Scientist: The target is a SnoaL-like domain-containing protein from unclassified Betaproteobacteria: MATRKTAAATKAIDKTEARLRVEELLHEYAACIDDGRYEEWPAMFTEECRYLIIPKESHERGYVSGFYLCESRGMLADRILCLRETAIYESQQYRHLIGGTRVLECNAAGCRAETPFTVIRTTQDGAMSLFAAGKYVDEVVFESERALFREKLVLTDSTRIDILIAAPL

The starting design is a 68-residue minibinder: GVEKKIEELKERLLDEAKKLGIDPDDVYFKIYIFSLKSSSSDEKRFFVEVQLYDKDGYLIASEPAISN

Predicted starting complex, target first:
Amino acid sequence: MATRKTAAATKAIDKTEARLRVEELLHEYAACIDDGRYEEWPAMFTEECRYLIIPKESHERGYVSGFYLCESRGMLADRILCLRETAIYESQQYRHLIGGTRVLECNAAGCRAETPFTVIRTTQDGAMSLFAAGKYVDEVVFESERALFREKLVLTDSTRIDILIAAPL
Amino acid sequence: GVEKKIEELKERLLDEAKKLGIDPDDVYFKIYIFSLKSSSSDEKRFFVEVQLYDKDGYLIASEPAISN
């Protein structure tokens, strides 16, 4: 009696599974930043990557470097070293509020997704304010059991931010 | 010093505007200067960020640096 073998099909990842993996990555991303574990942040990206913070209207006008542009994991690490050397971030607490992720397209290798975000800032005197709001447009790669950002586009709703963006958004 | 670094950053930002087809006479800068914590006795260091805006107030680019 012959056992018939079916050739293995290339598995497509469904959008629900992709969404959960991206949301887990984003939750750790937010916790990493909000807990001040900045040195762990670059490892959430692939070695060749892109991280851009840019106002929505600047991006629509075709501007490319925004407030904050890094084009490699090494550049992300350099920004963190810069952050540790400045006094401007002391006495501030960030709190990310991450909304639900919308997967735009996905396959077994990764996905593109959009996620709304808000960052609340609390200063040493206890004043709490809305620091930034907008959405992430992310390109995420799936490597074994983990997800990493290949690109993270941080589109801010404000055309201006009153103070220097030192910590990642 | 800081003044020389600011001029260097402005020149790089104006080059970026030129590549985008933006008239360099139709832009303006915002400049942020913050002192850094220092571990050496005589060296003052600053974090500098220069931002470039188009005439309508939209951010074109920004460039940070550390300077003496």

Where do they meet?

Colleague: The target offers a stretch from P55 to Y68, a helix carrying R79, C82, E85 and T86, and a loop from T159 to L164. The binder meets these mainly with its strands and loops. All structures and binding effects here are computed from models, not measured.

Scientist: Each candidate is built on the baseline, the best design so far. What happens with E16W/Q51F? Binder E16 hydrogen-bonds to target S65, and binder Q51 lies against target F67.

Colleague: Predicted binding is weaker. W16 rests on target V64 and S65, and F51 still meets F67, but the S65 hydrogen bond goes, as does binder D56's salt bridge to target R61. The added aromatic surface may not repay those polar losses.

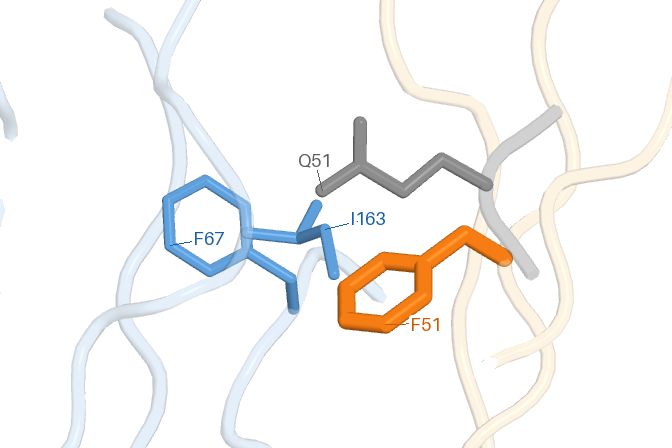
Q51F beside target F67 and I163, with the old side chain gray, the new one orange and target residues blue. These views use one predicted model apiece and draw its polar contacts as dashes; the text goes by what most predictions agree on, which may be fewer bonds.

Scientist: And R45H/Y58R? Binder R45 pairs with target E85, while Y58 hydrogen-bonds to target E57 and lies against R61 and T159.

Colleague: This also weakens predicted binding. H45 holds no lasting contact. R58 pairs with target E57 but puts positive charge near R61, which loses its bridge to binder D56. Either substitution could be responsible.

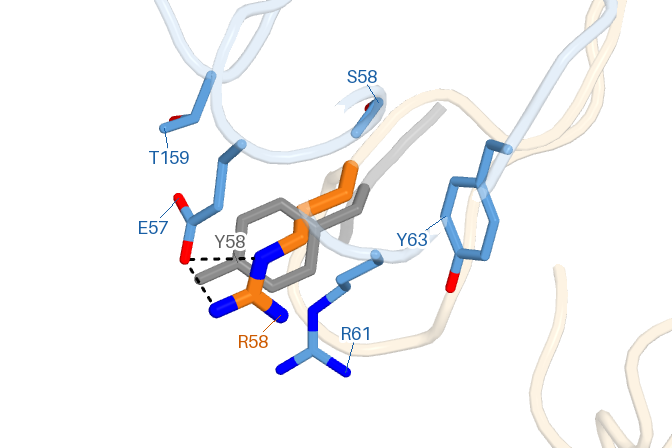
Y58R with target E57, R61 and T159.

Scientist: What about K37P? The binder lysine makes a backbone hydrogen bond with target E85.

Colleague: Predicted binding is stronger, so P37 enters the baseline. It has no steady target contact itself, but binder I60 gains a backbone hydrogen bond with target G66. Proline restricts backbone motion and may settle its loop, though that is an inference.

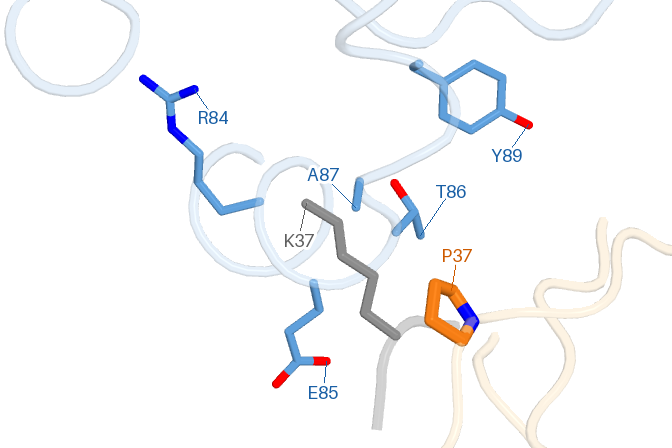
K37P near target E85, T86 and A87.

Scientist: Take L36F/Y58A. Binder L36 touches target T86, and Y58 covers target E57, R61 and T159.

Colleague: The prediction hardly moves, and the baseline stays. F36 loses T86 and the I60 backbone bond goes, while A58 still reaches target E57 and R61. The tyrosine ring seems dispensable in this pairing.

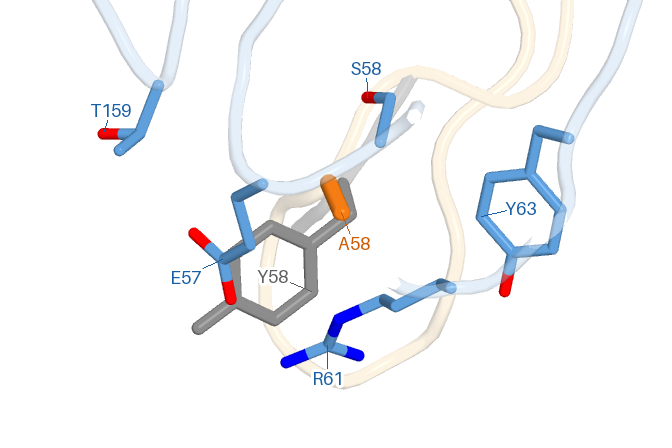
Y58A with target E57, R61 and T159.

Scientist: How does E16R/Y32F fare? Binder E16 bonds to target S65, and Y32 only grazes target I161 and D162.

Colleague: Much weaker binding is predicted. R16 keeps the S65 bond, F32 remains marginal, and binder I60 loses its backbone bond to target G66. A charge is reversed and a hydroxyl removed, but the contacts do not explain so large a drop.

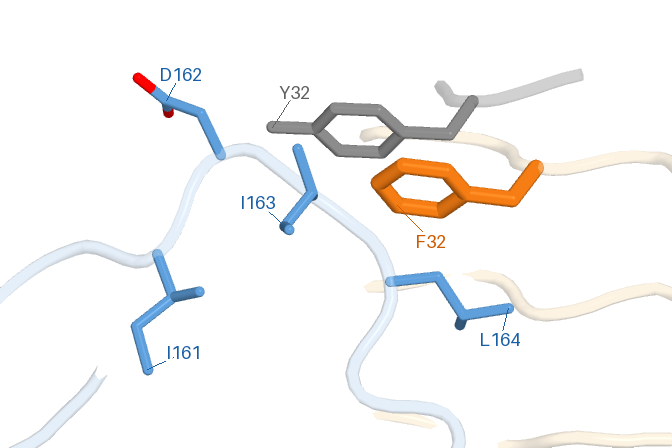
Y32F near target I161, D162, I163 and L164.

Scientist: And D56S/G57A? Binder D56 forms a salt bridge with target R61, and G57 brushes target T159.

Colleague: Predicted binding falls steeply. S56 is neutral and scarcely reaches R61, while A57 only skims target T159 and R160. Losing the charge pair is a plausible cause, although alanine could also strain a loop that suits glycine.

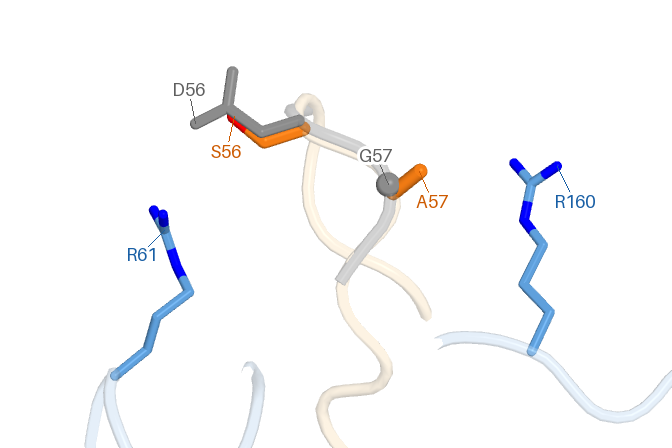
D56S/G57A with target R61 and R160.

Scientist: What of S35P/L59D? Binder S35 has no lasting contact. L59 nestles against target P55, G66 and F67, with a backbone hydrogen bond to S58.

Colleague: Predicted binding is far weaker, and the complex cannot be placed reliably, so the new contacts are unknown. Aspartate would bring charge into a nonpolar patch, and proline could disrupt the binder's first strand.

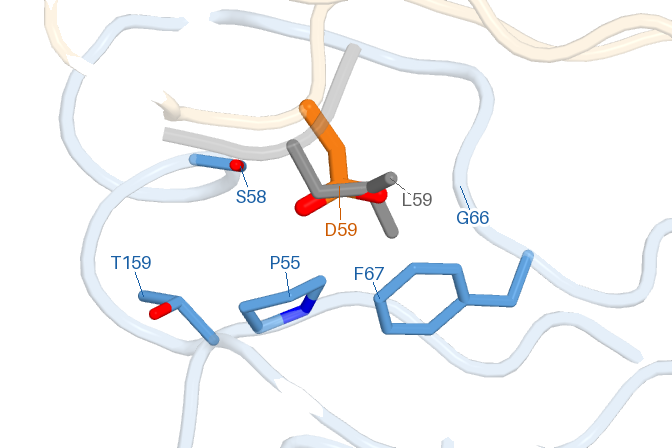
L59D with target P55, G66 and F67.

Scientist: Consider L59I/P64Y. Binder L59 occupies that same patch, and P64 just grazes target R79.

Colleague: The pair strengthens predicted binding, and both carry forward. I59 keeps the leucine's contacts. Y64 lies against target M75 and D78 and hydrogen-bonds to D78, while binder F47 gains contact with target R79. Tyrosine's longer reach may supply the gain, but the two substitutions are not separated.

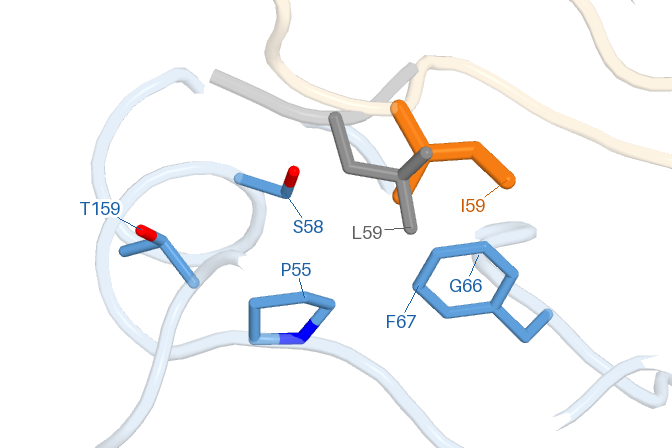
L59I with target P55, S58, G66 and F67.

Scientist: What does S35R/E49Q do? Binder S35 brushes target T86, while E49 pairs with target R79 and touches L164.

Colleague: Predicted binding is about the same, so neither is kept. R35 finds no steady partner and Q49 gives up the salt bridge, while binder I60 regains its backbone bond to target G66. That bridge looks expendable, or its loss is offset.

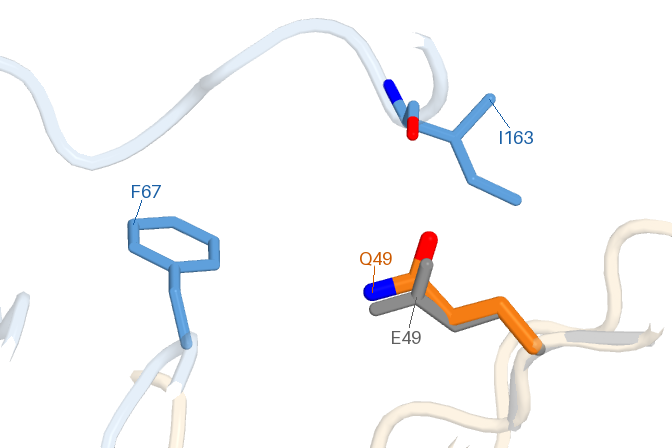
E49Q near target F67 and I163, with the old binder laid onto the new pose.

Scientist: And L36W/S62L? Binder L36 now only skims target L81, C82 and E85, and S62 hydrogen-bonds to the backbone of target G66.

Colleague: The model gives weaker binding. W36 spreads over target T86, A87 and I88, and L62 meets F67, but position 62 loses its G66 bonds. Binder F34 and P37 also lose contacts with the target helix. The extra bulk may disturb the fit.

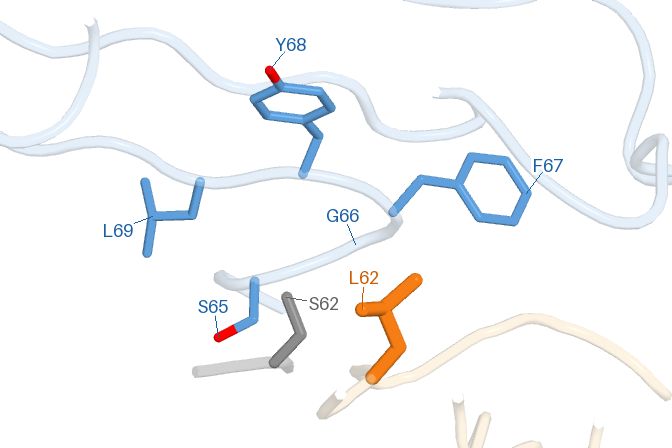
S62L beside target G66, F67 and Y68.

Scientist: How about F34L/F47Y? Binder F34 touches target C82, T86 and L164, and F47 lies on target D78, R79 and C82.

Colleague: Predicted binding gets stronger, and both join the baseline. Y47 hydrogen-bonds to target R79 and covers C82, T86 and L164, while L34 meets I88. Binder K30 gains a salt bridge to target D162, and Y32 bonds to that residue's backbone. The smaller leucine may leave room for the tyrosine, so the credit belongs to the pair.

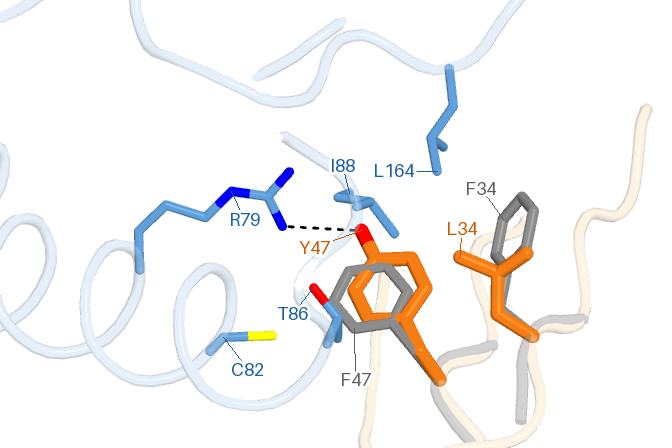
F34L/F47Y with target R79, C82, T86, I88 and L164, the old binder laid onto the new pose.

Scientist: And K4R, on the binder's helix, where the lysine has no steady target contact?

Colleague: It leaves predicted binding essentially unchanged and is not adopted. R4 keeps the charge and stays clear of the target. Binder Y32's bond to target D162 drops out without evident cost.

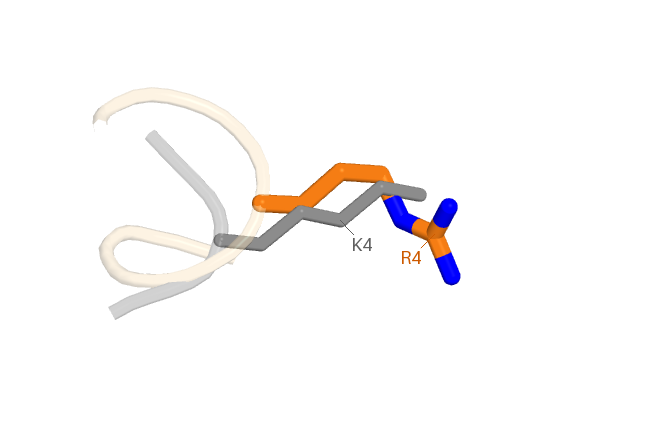
K4R, with no target residue close enough to draw.

Scientist: What about K19A/E49Q? Binder K19 has no lasting partner, and E49 rests on target L164.

Colleague: Again the prediction is level and the baseline stands. A19 stays off the interface, while Q49 keeps L164 and hydrogen-bonds to target Y68. Both E49Q candidates suggest that this position does not need a charge.

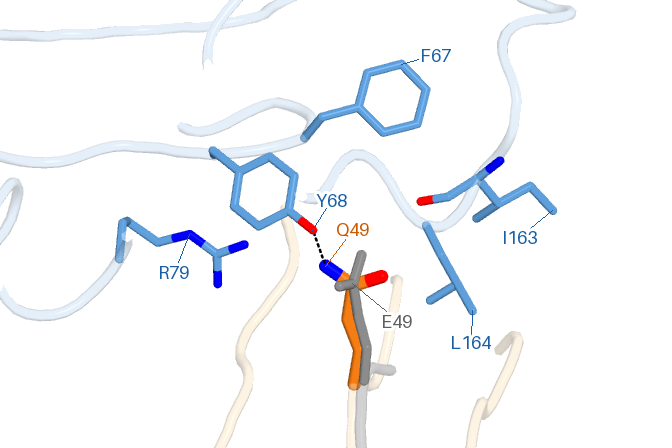
E49Q with target Y68, R79 and L164.

Scientist: Take Y47W/I59Q. Binder Y47 bonds to target R79 and covers C82, T86 and L164. I59 sits against target P55, G66 and F67.

Colleague: Binding is predicted to be weaker. W47 lies on target D78, R79 and C82 without the hydrogen bond, and Q59 loses P55. Binder R45's bridge to target E85 also goes. Both the missing hydroxyl and a polar amide in the nonpolar patch could contribute.

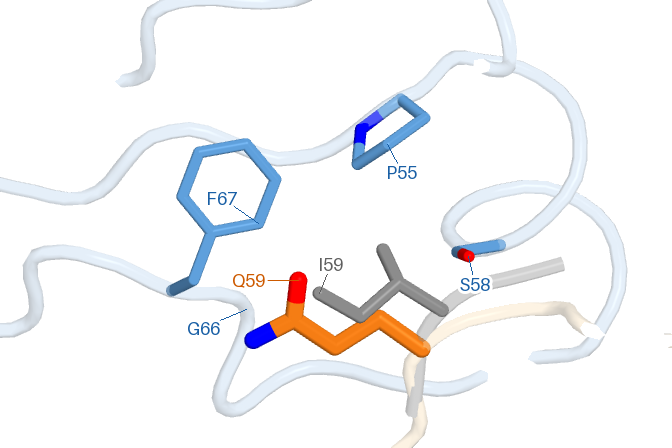
I59Q with target P55, G66 and F67.

Scientist: And S40P/A61G? Binder S40 makes no steady contact, and A61 grazes target S65 and G66.

Colleague: There is no real change in predicted binding, so neither carries forward. Both positions remain peripheral. Binder K30 and Y32 lose their bonds to target D162, which suggests those are not essential.

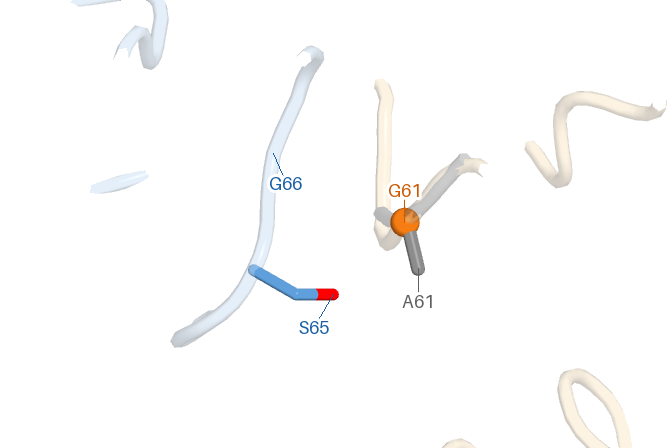
A61G beside target S65 and G66.

Scientist: What comes of G57D/A65G? Binder G57 skims target T159 and R160, and A65 has no lasting contact.

Colleague: The candidate roughly ties the baseline in predicted binding and is set aside. D57 only brushes T159, forming no bridge to R160, and G65 stays free. Glycine seems unnecessary at 57, which points, tentatively, toward D56S in the earlier D56S/G57A drop.

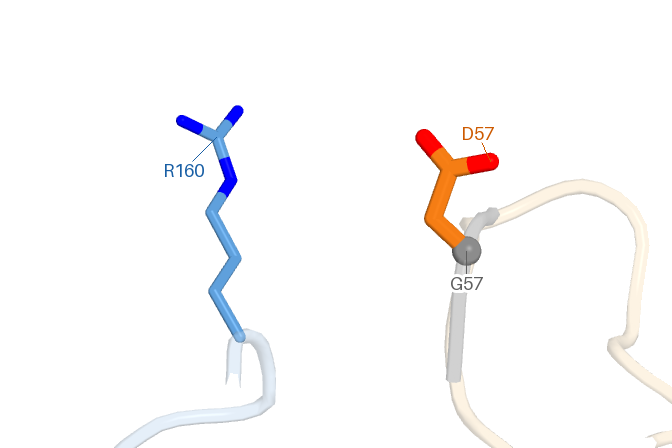
G57D near target R160.

Scientist: And D56N/I59Q? Binder D56 bridges to target R61 and has a backbone hydrogen bond to R160, while I59 meets target P55, G66 and F67.

Colleague: Much weaker binding is predicted, with no trustworthy arrangement of the complex. Asparagine resembles aspartate but lacks its charge. The drop exceeds that of Y47W/I59Q, hinting that the R61 bridge matters, though neither candidate isolates a substitution.

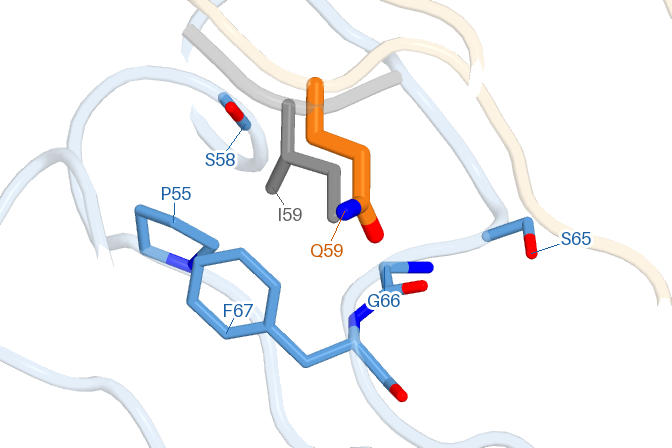
I59Q with target P55, S58, G66 and F67.

Scientist: What about D23S, in a binder loop with no steady target contact?

Colleague: Predicted binding holds level, and the baseline is retained. S23 also stays off the target, and the bonds to target D162 again vanish with little effect.

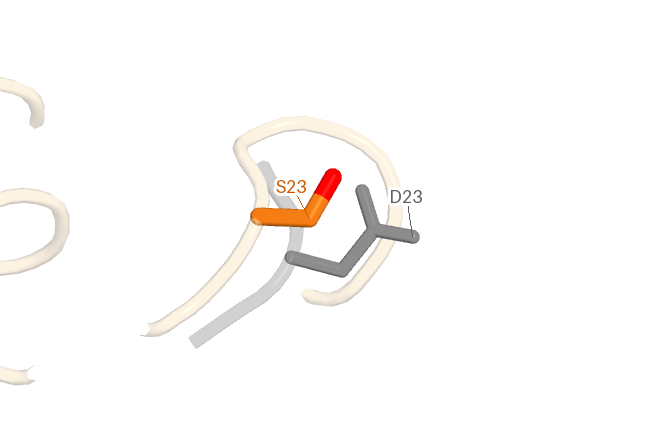
D23S, with no target residue near enough to draw.

Scientist: Which design is best overall?

Colleague: The one carrying F34L/K37P/F47Y/L59I/P64Y. Its predicted binding is far stronger than the start's, and its interface is modelled with confidence. Its sequence is: GVEKKIEELKERLLDEAKKLGIDPDDVYFKIYILSLPSSSSDEKRFYVEVQLYDKDGYIIASEYAISN

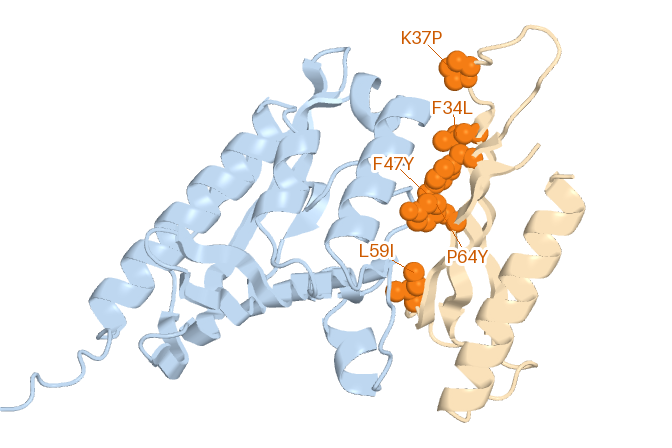
The final complex, with the target pale blue, the binder pale orange and side chains that differ from the start as orange spheres.

Scientist: So what does this target want from a binder?

Colleague: The predictions favor an acidic residue at binder 56 facing target R61, and a branched nonpolar one at 59 against target P55, G66 and F67. Binder I60 and S62 bond backbone to backbone with target G66, while L20, I22 and I60 gather around target Y63.

Along the target helix, they favor tyrosine at binder 47, bonding to R79 and covering C82, T86 and L164, paired with leucine at 34 against I88. Binder Y64 ends up on target Y68, R79 and C82. Proline at 37 is the only gain traced to a single substitution.

They argue against neutralizing binder 56, making 59 polar, or adding bulk at 36 and 62 together. Candidates replacing binder E16 or R45 also bind more weakly in the models. All these warnings rest on paired substitutions, so they apply less firmly to any one position.